# Designing a nanobody against a bacterial ATPase

The target is a bacterial ATPase, or possibly one domain of it: MSHVIALMEKEAGLGYRLAGVDVRETPTPGEMGRQAMSLSRDPGVRLVILDEEIFRGLPEALQRTLEESRSPLYVPVPSLPLRKGAPRPEEYVARLIRRAVGYQIRIRR

The starting nanobody, numbered sequentially rather than by an antibody scheme: QVQLQESGGGLVQAGGSLRLSCAASGSTDKDYLMGWYRQAPGKQREFVAISDGEDAFYAGSVKGRFTISRDNAKNTVYLQMNSLEPEDTAVYYCNVLEGDDYYWGQGTQVTVSA

This is the structural model for those sequences.
Amino acid sequence: MSHVIALMEKEAGLGYRLAGVDVRETPTPGEMGRQAMSLSRDPGVRLVILDEEIFRGLPEALQRTLEESRSPLYVPVPSLPLRKGAPRPEEYVARLIRRAVGYQIRIRR
Amino acid sequence: QVQLQESGGGLVQAGGSLRLSCAASGSTDKDYLMGWYRQAPGKQREFVAISDGEDAFYAGSVKGRFTISRDNAKNTVYLQMNSLEPEDTAVYYCNVLEGDDYYWGQGTQVTVSA
């Protein structure tokens, strides 16, 4: 069961997809805002990961509303460049999710 | 280049209703976020409502009294304001976020008398 959605541009989302996270492409603040609002009403979604640079382009009131949400939890994260020698994407994503929500989330589903 | 024109403001007694309109022109016939903000004299502009056309968020002070809606055929966003209070007195601005770009209207005055 997928409880985790990532909102980010296509390249940034590759590692999350490899870790089994549902990624929705949102290359602009307008597209991210629309998806984030739609996900606020989806009872199957518990965690929304957002690319921090795009998130900061949202209206401040929407940023605050999303940051105050507890179900789903919205977590802005820094964009990470893919580099040789970096941890495997699924391992990185698993650590990120555990730190963000304090739960053990099964990435391999 | 999106141009926004607000209308529908005016003077109303407490408990009354107004409907604000924001007509968008230019090349904004795609998906976008539309919102309403307001600024009372001597205060900072504050958020009122935002919508993607299907879902909406409201400031706590207006929830249950104000409703944002959209007519895609006319490319127009509305703010229905019911049960108005003197504290709602402000200049109301509409706003559009399309892609990376923010657009603002010139504002329309709403005055609520006791």

All structures and binding effects described here are computed predictions, and none has been measured.

## CDR3 beside the target's prolines

Round 1 changes binder Asp100 to Ser. The aspartate, in CDR3, only grazes target Thr28 and Pro29. The substitution is predicted to be advantageous, and this design becomes the template, the best so far and the basis for further changes. Serine makes the same faint contacts, so they do not explain the gain, though shedding a charge near the interface may help.

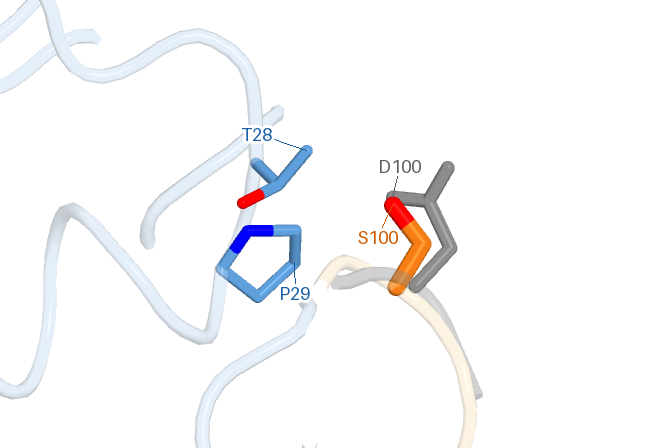
Asp100 to Ser beside target Thr28 and Pro29, with the old side chain gray, the new one orange and target residues blue. In every panel, a dashed line is a polar contact in that particular model; a bond that most other predictions lack is treated as absent in the text.

Round 2 changes binder Tyr102 to Asn. The tyrosine rests against target Pro59 and hydrogen-bonds to the backbone of target Gly57. The variant is predicted to bind more weakly, so the template stands. Asparagine finds no lasting contact here, suggesting that in this sequence the shorter side chain falls short of the target loop.

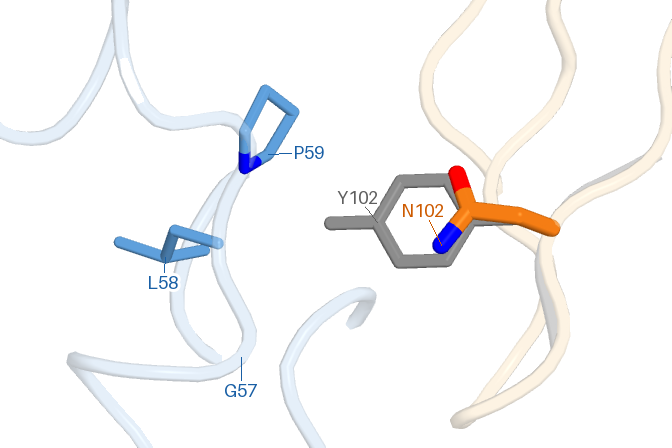
Tyr102 to Asn, with target Gly57, Leu58 and Pro59.

## CDR2 and CDR1

In round 3, binder Ala56 to Thr alters a CDR2 residue that just brushes target Met37. The result is a predicted loss, and alanine stays. Threonine touches Met37 just as lightly, while binder Asp55 gains contact with that methionine and binder Glu54 loses a salt bridge to target Arg41. The branched side chain may shift the loop at the expense of that charge pair.

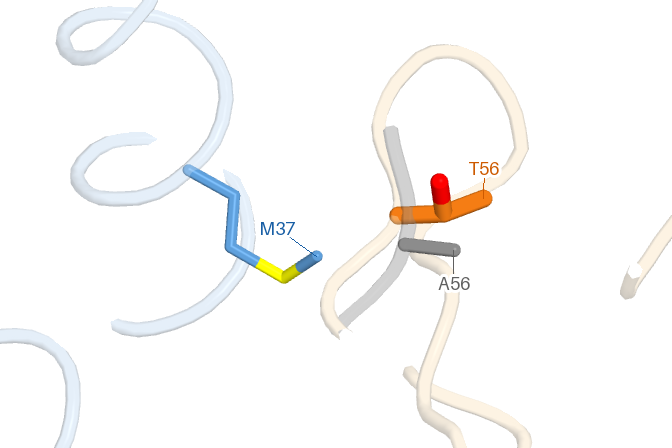
Ala56 to Thr beside target Met37.

Round 4 changes binder Thr28 to Leu in CDR1, where threonine has no persistent contact with the target. The substitution is predicted to be tolerated, with no clear benefit, and is not carried forward. Leucine finds no partner either, so its extra hydrophobic surface probably goes unused.

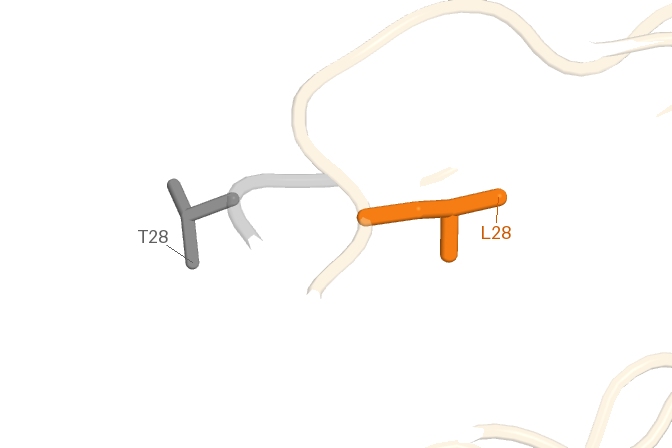
Binder Thr28 to Leu, with no target residue near enough to draw.

Round 5 tries binder Phe57 to Arg. This CDR2 ring lies against Met37, Leu62 and Thr65 on the target's helices. The change is predicted to diminish binding, and the template keeps phenylalanine. Arginine hydrogen-bonds to target Ser40 but gives up the ring's contacts. A polar bond seems poor compensation for uncovering a largely hydrophobic patch.

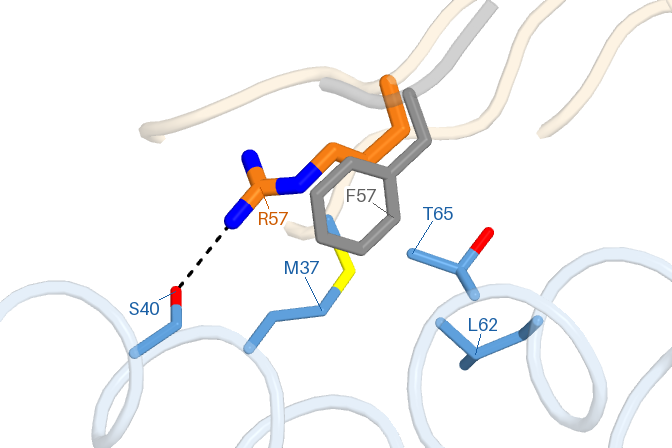
Phe57 to Arg among target Met37, Ser40, Leu62 and Thr65.

## CDR3 between target Pro29 and Pro59

Round 6 combines binder Ser100 to Gln with Tyr102 to Phe. The serine skims target Thr28 and Pro29, while the tyrosine meets target Pro59 and bonds to the Gly57 backbone. Together they are predicted to boost binding, and both enter the template.

Glutamine's contacts remain faint. Phenylalanine stays on Pro59 but has no hydroxyl for the hydrogen bond. Elsewhere, binder framework residue Tyr37 settles against target Pro59, Ala61 and Leu62, while binder Ile50 leaves Pro59, binder Phe57 leaves Leu62, and binder Glu54 loses its salt bridge to target Arg41. The new framework packing may outweigh these losses, but this round alone cannot credit either substitution.

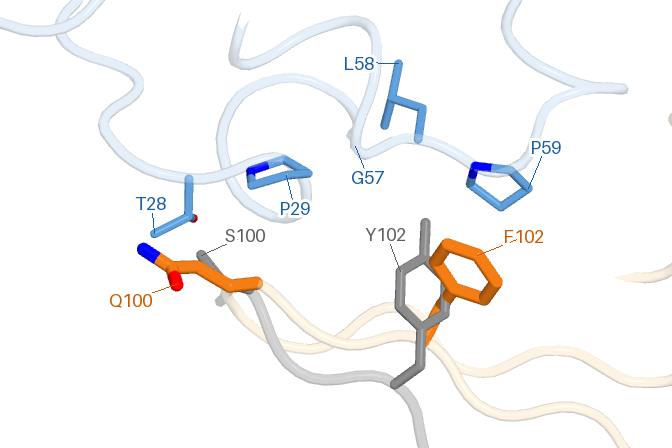
Ser100 to Gln and Tyr102 to Phe, with target Thr28, Pro29, Gly57, Leu58 and Pro59.

Round 7 changes binder Leu97 to Phe, where leucine fits against target Pro29 and Gly30 at the start of a helix. A large predicted loss follows, and leucine is retained. The variant cannot be placed reliably on the target, so its contacts are unknown. A rigid aromatic ring may be too bulky for a spot so close to the target's backbone.

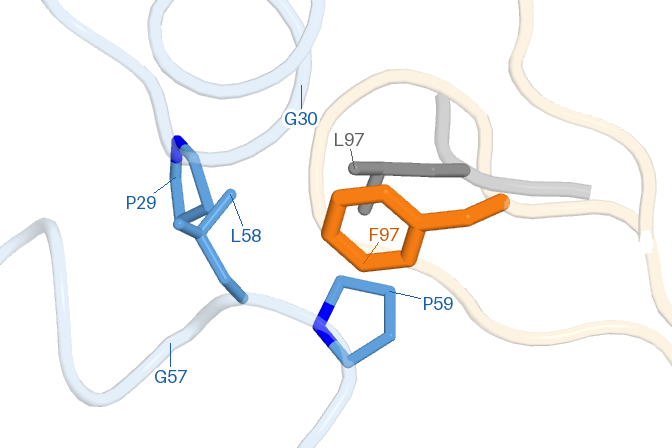
Leu97 to Phe, with target Pro29, Gly30, Gly57, Leu58 and Pro59.

Round 8 pairs binder Gly99 to Ser with Gln100 to Asp. The glycine shares a backbone-to-backbone hydrogen bond with target Gly30, and the glutamine lightly touches target Thr28 and Pro29. The pair is predicted to be severely damaging and is dropped. No dependable binding arrangement emerges. Glycine may allow a backbone shape that serine resists, and aspartate restores the charge removed in round 1, but their effects cannot be separated.

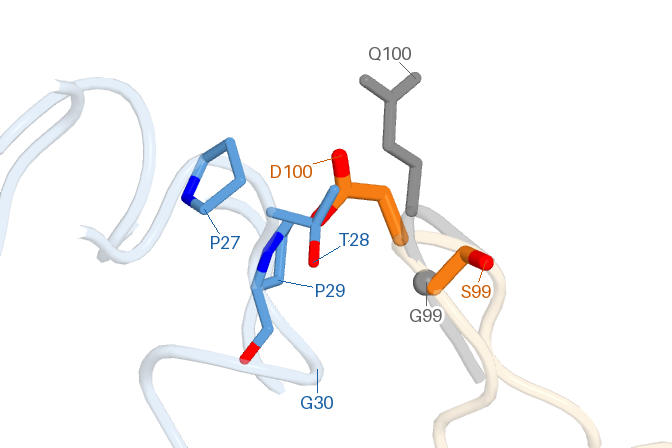
Gly99 to Ser and Gln100 to Asp, overlaid on the template's pose beside target Pro27, Thr28, Pro29 and Gly30.

## Along the target helix from Pro29 to Met37

Round 9 changes binder Asp52 to Gly. This CDR2 aspartate lies against target Arg34 and Met37 and forms a salt bridge with the arginine. The variant is predicted to bind more weakly and is set aside. Glycine scarcely reaches either residue. Binder Tyr37 also loses its packing, while binder Ile50 and Leu97 pick up target Pro59 and binder Phe57 regains target Leu62. Losing the charge pair is a likely cost, possibly compounded by this rearrangement.

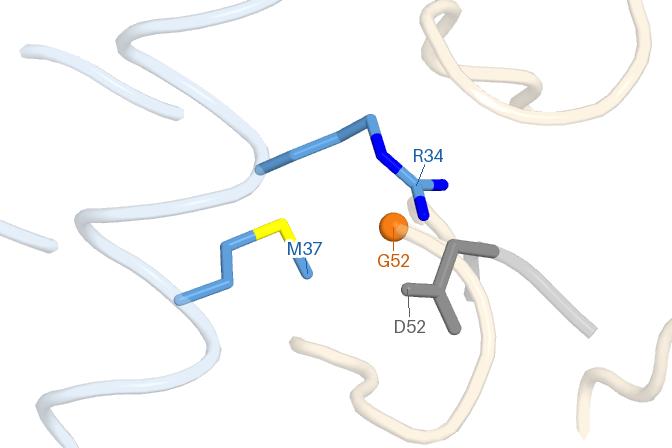
Asp52 to Gly beside target Arg34 and Met37.

Round 10 joins binder Ile50 to Val with Gln100 to Leu. The CDR2 isoleucine presses on target Met37, and the glutamine grazes target Thr28 and Pro29. These substitutions are predicted to diminish binding sharply, and neither is kept. The modelled complex is too uncertain to yield contacts. The shorter valine might leave a gap at Met37, or leucine might unsettle CDR3, and either could be responsible.

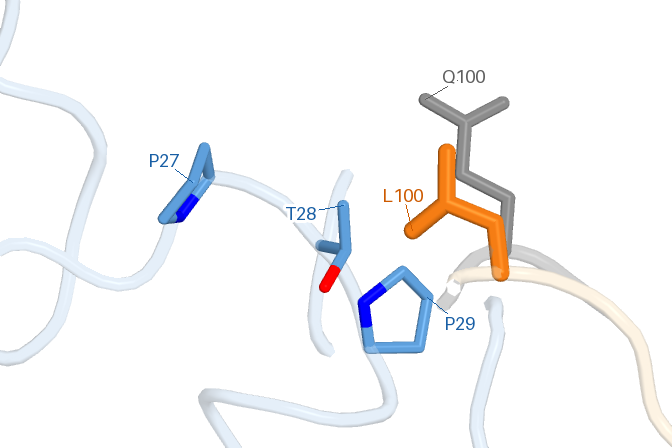
Gln100 to Leu, overlaid on the template's pose beside target Pro27, Thr28 and Pro29.

## Binder position 102 and the target's Gly57 loop

Round 11 changes binder Phe102 to Tyr, returning a hydroxyl to the ring that rests on target Pro59. The predicted loss is large, so phenylalanine remains. Tyrosine keeps Pro59 and recovers the bond to the target Gly57 backbone. Binder Ile50 and Phe57 regain target Pro59 and Leu62 respectively, but binder Tyr37 loses its hold on target Pro59, Ala61 and Leu62.

This isolates part of round 6: with Gln100 present, the predictions favor the ring without its hydroxyl. Tyrosine may make its hydrogen bond only in a position that holds the framework away.

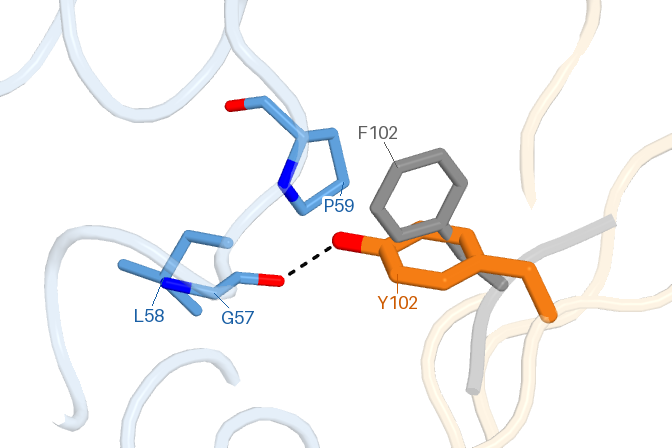
Phe102 to Tyr, with target Gly57, Leu58 and Pro59.

Round 12 changes binder Phe102 to Asn, again replacing the ring on target Pro59. This variant is predicted to bind more tightly and becomes the template. Asparagine both contacts Pro59 and hydrogen-bonds to the target Gly57 backbone, and binder Tyr37 keeps its packing. A compact amide apparently supplies the bond without displacing the framework.

Yet asparagine brings a predicted loss in round 2, in a variant that differs from this one only by having Ser100. Its value therefore seems to depend on Gln100, perhaps through the shape of the loop.

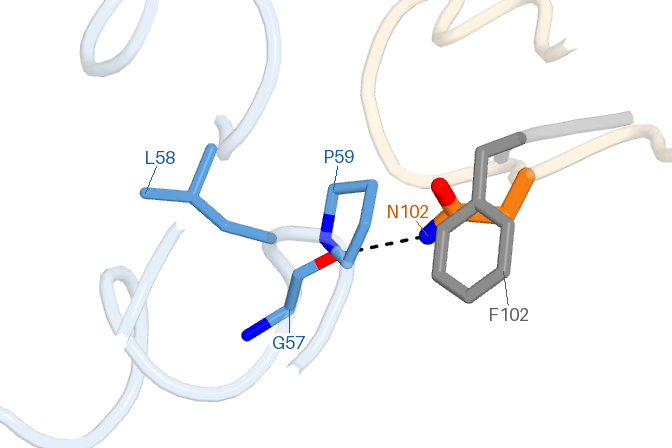
Phe102 to Asn, with target Gly57, Leu58 and Pro59.

## Across the binder's three loops

Round 13 tries binder Ala56 to Glu. In the current template, the alanine's backbone hydrogen-bonds to target Arg41. The substitution is predicted to be tolerated without improving matters, so alanine stays. Glutamate only brushes target Met37 and Arg41, and the backbone bond is gone. No salt bridge appears despite the opposite charges, which may be why nothing is gained.

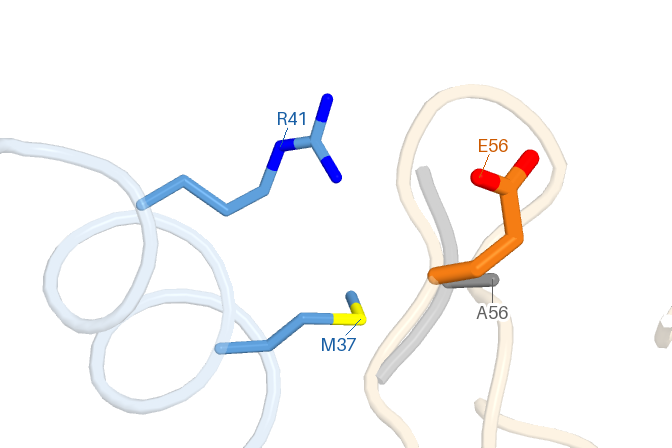
Ala56 to Glu beside target Met37 and Arg41.

Round 14 changes binder Ser51 to Arg, at a CDR2 position in slight contact with target Met37. It is predicted to be damaging and is not adopted. Arginine finds no stable partner on the target. Contacts also disappear between binder Tyr37 and target Leu62, binder Asp52 and target Met37, and binder Gln100 and target Thr28. Such scattered losses suggest that the long side chain disturbs how the whole nanobody sits.

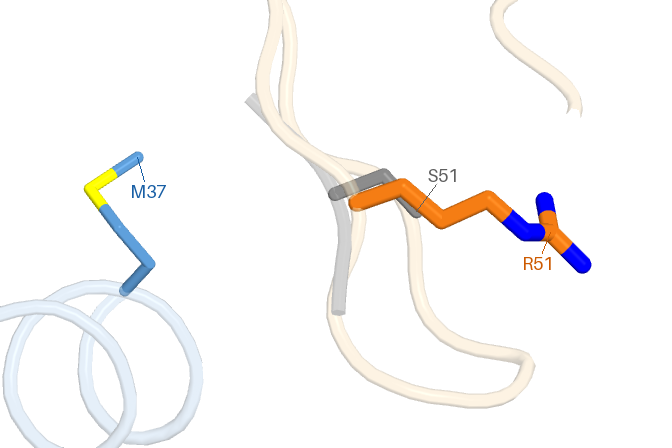
Ser51 to Arg beside target Met37.

In round 15, binder Glu98 to Gln removes a charge from a CDR3 residue with no sustained target contact. Predicted binding is essentially unchanged, and the template keeps glutamate. Glutamine does not engage the target either, so this charge probably matters little to the interface.

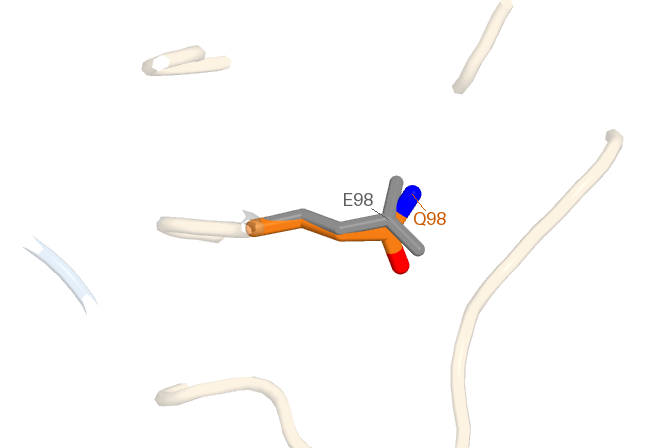
Glu98 to Gln, with no target residue close enough to show.

Round 16 changes binder Asp31 to Leu in CDR1. The aspartate makes a backbone hydrogen bond with target Arg34 in the starting design, but only grazes it in the template. The variant is predicted to bind far more weakly and is discarded. Leucine holds no target contact, binder Asp55 loses target Met37, and binder Gln100 loses target Thr28. These small changes hardly explain so large an effect, though the aspartate may attract Arg34 from a distance or support the loop's shape.

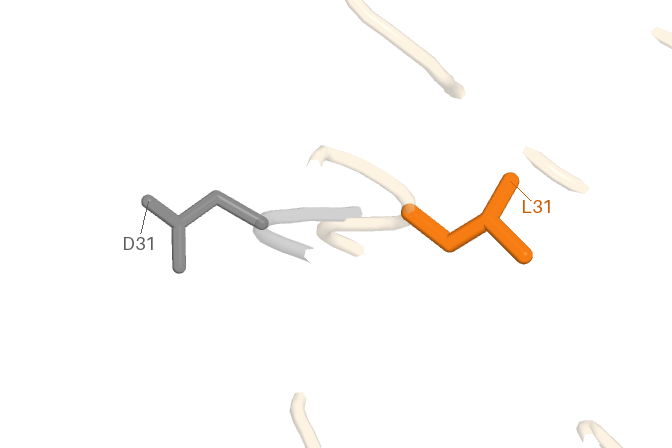
Asp31 to Leu, with the template overlaid on the variant's pose and no target residue near enough to draw.

## The interface as a whole

The best design is the template from round 12: QVQLQESGGGLVQAGGSLRLSCAASGSTDKDYLMGWYRQAPGKQREFVAISDGEDAFYAGSVKGRFTISRDNAKNTVYLQMNSLEPEDTAVYYCNVLEGQDNYWGQGTQVTVSA

It differs from the start by Asp100 to Gln and Tyr102 to Asn. It is predicted to bind much more tightly, with a confidently modelled interface.

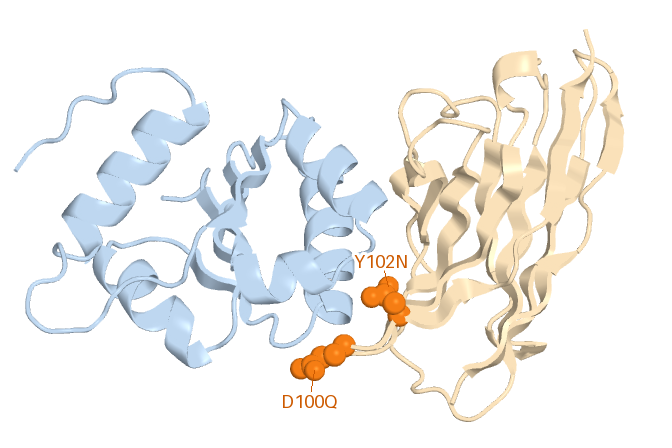
The final complex, with the target pale blue, the binder pale orange and the side chains that differ from the start as orange spheres.

The predictions favor a hydrophobic center built from both loops and framework. Binder Phe57 and Ile50 cover target Met37, Phe57 and Phe47 meet target Leu62 and Thr65, and binder Tyr37 and Trp104 rest on target Pro59. Polar contacts surround it: an acidic residue at binder position 52 pairs with target Arg34, while binder Ala56 and Arg45 make backbone bonds to target Arg41 and Arg64.

In the binder's CDR3, they favor leucine at 97, a backbone bond from Gly99 to target Gly30, and Gln100 together with a small amide at 102 that reaches target Gly57 while preserving the framework packing. They argue against arginine at binder positions 51 or 57, phenylalanine at 97, threonine at 56, tyrosine at 102 alongside Gln100, and trading Asp52 for glycine or Asp31 for leucine.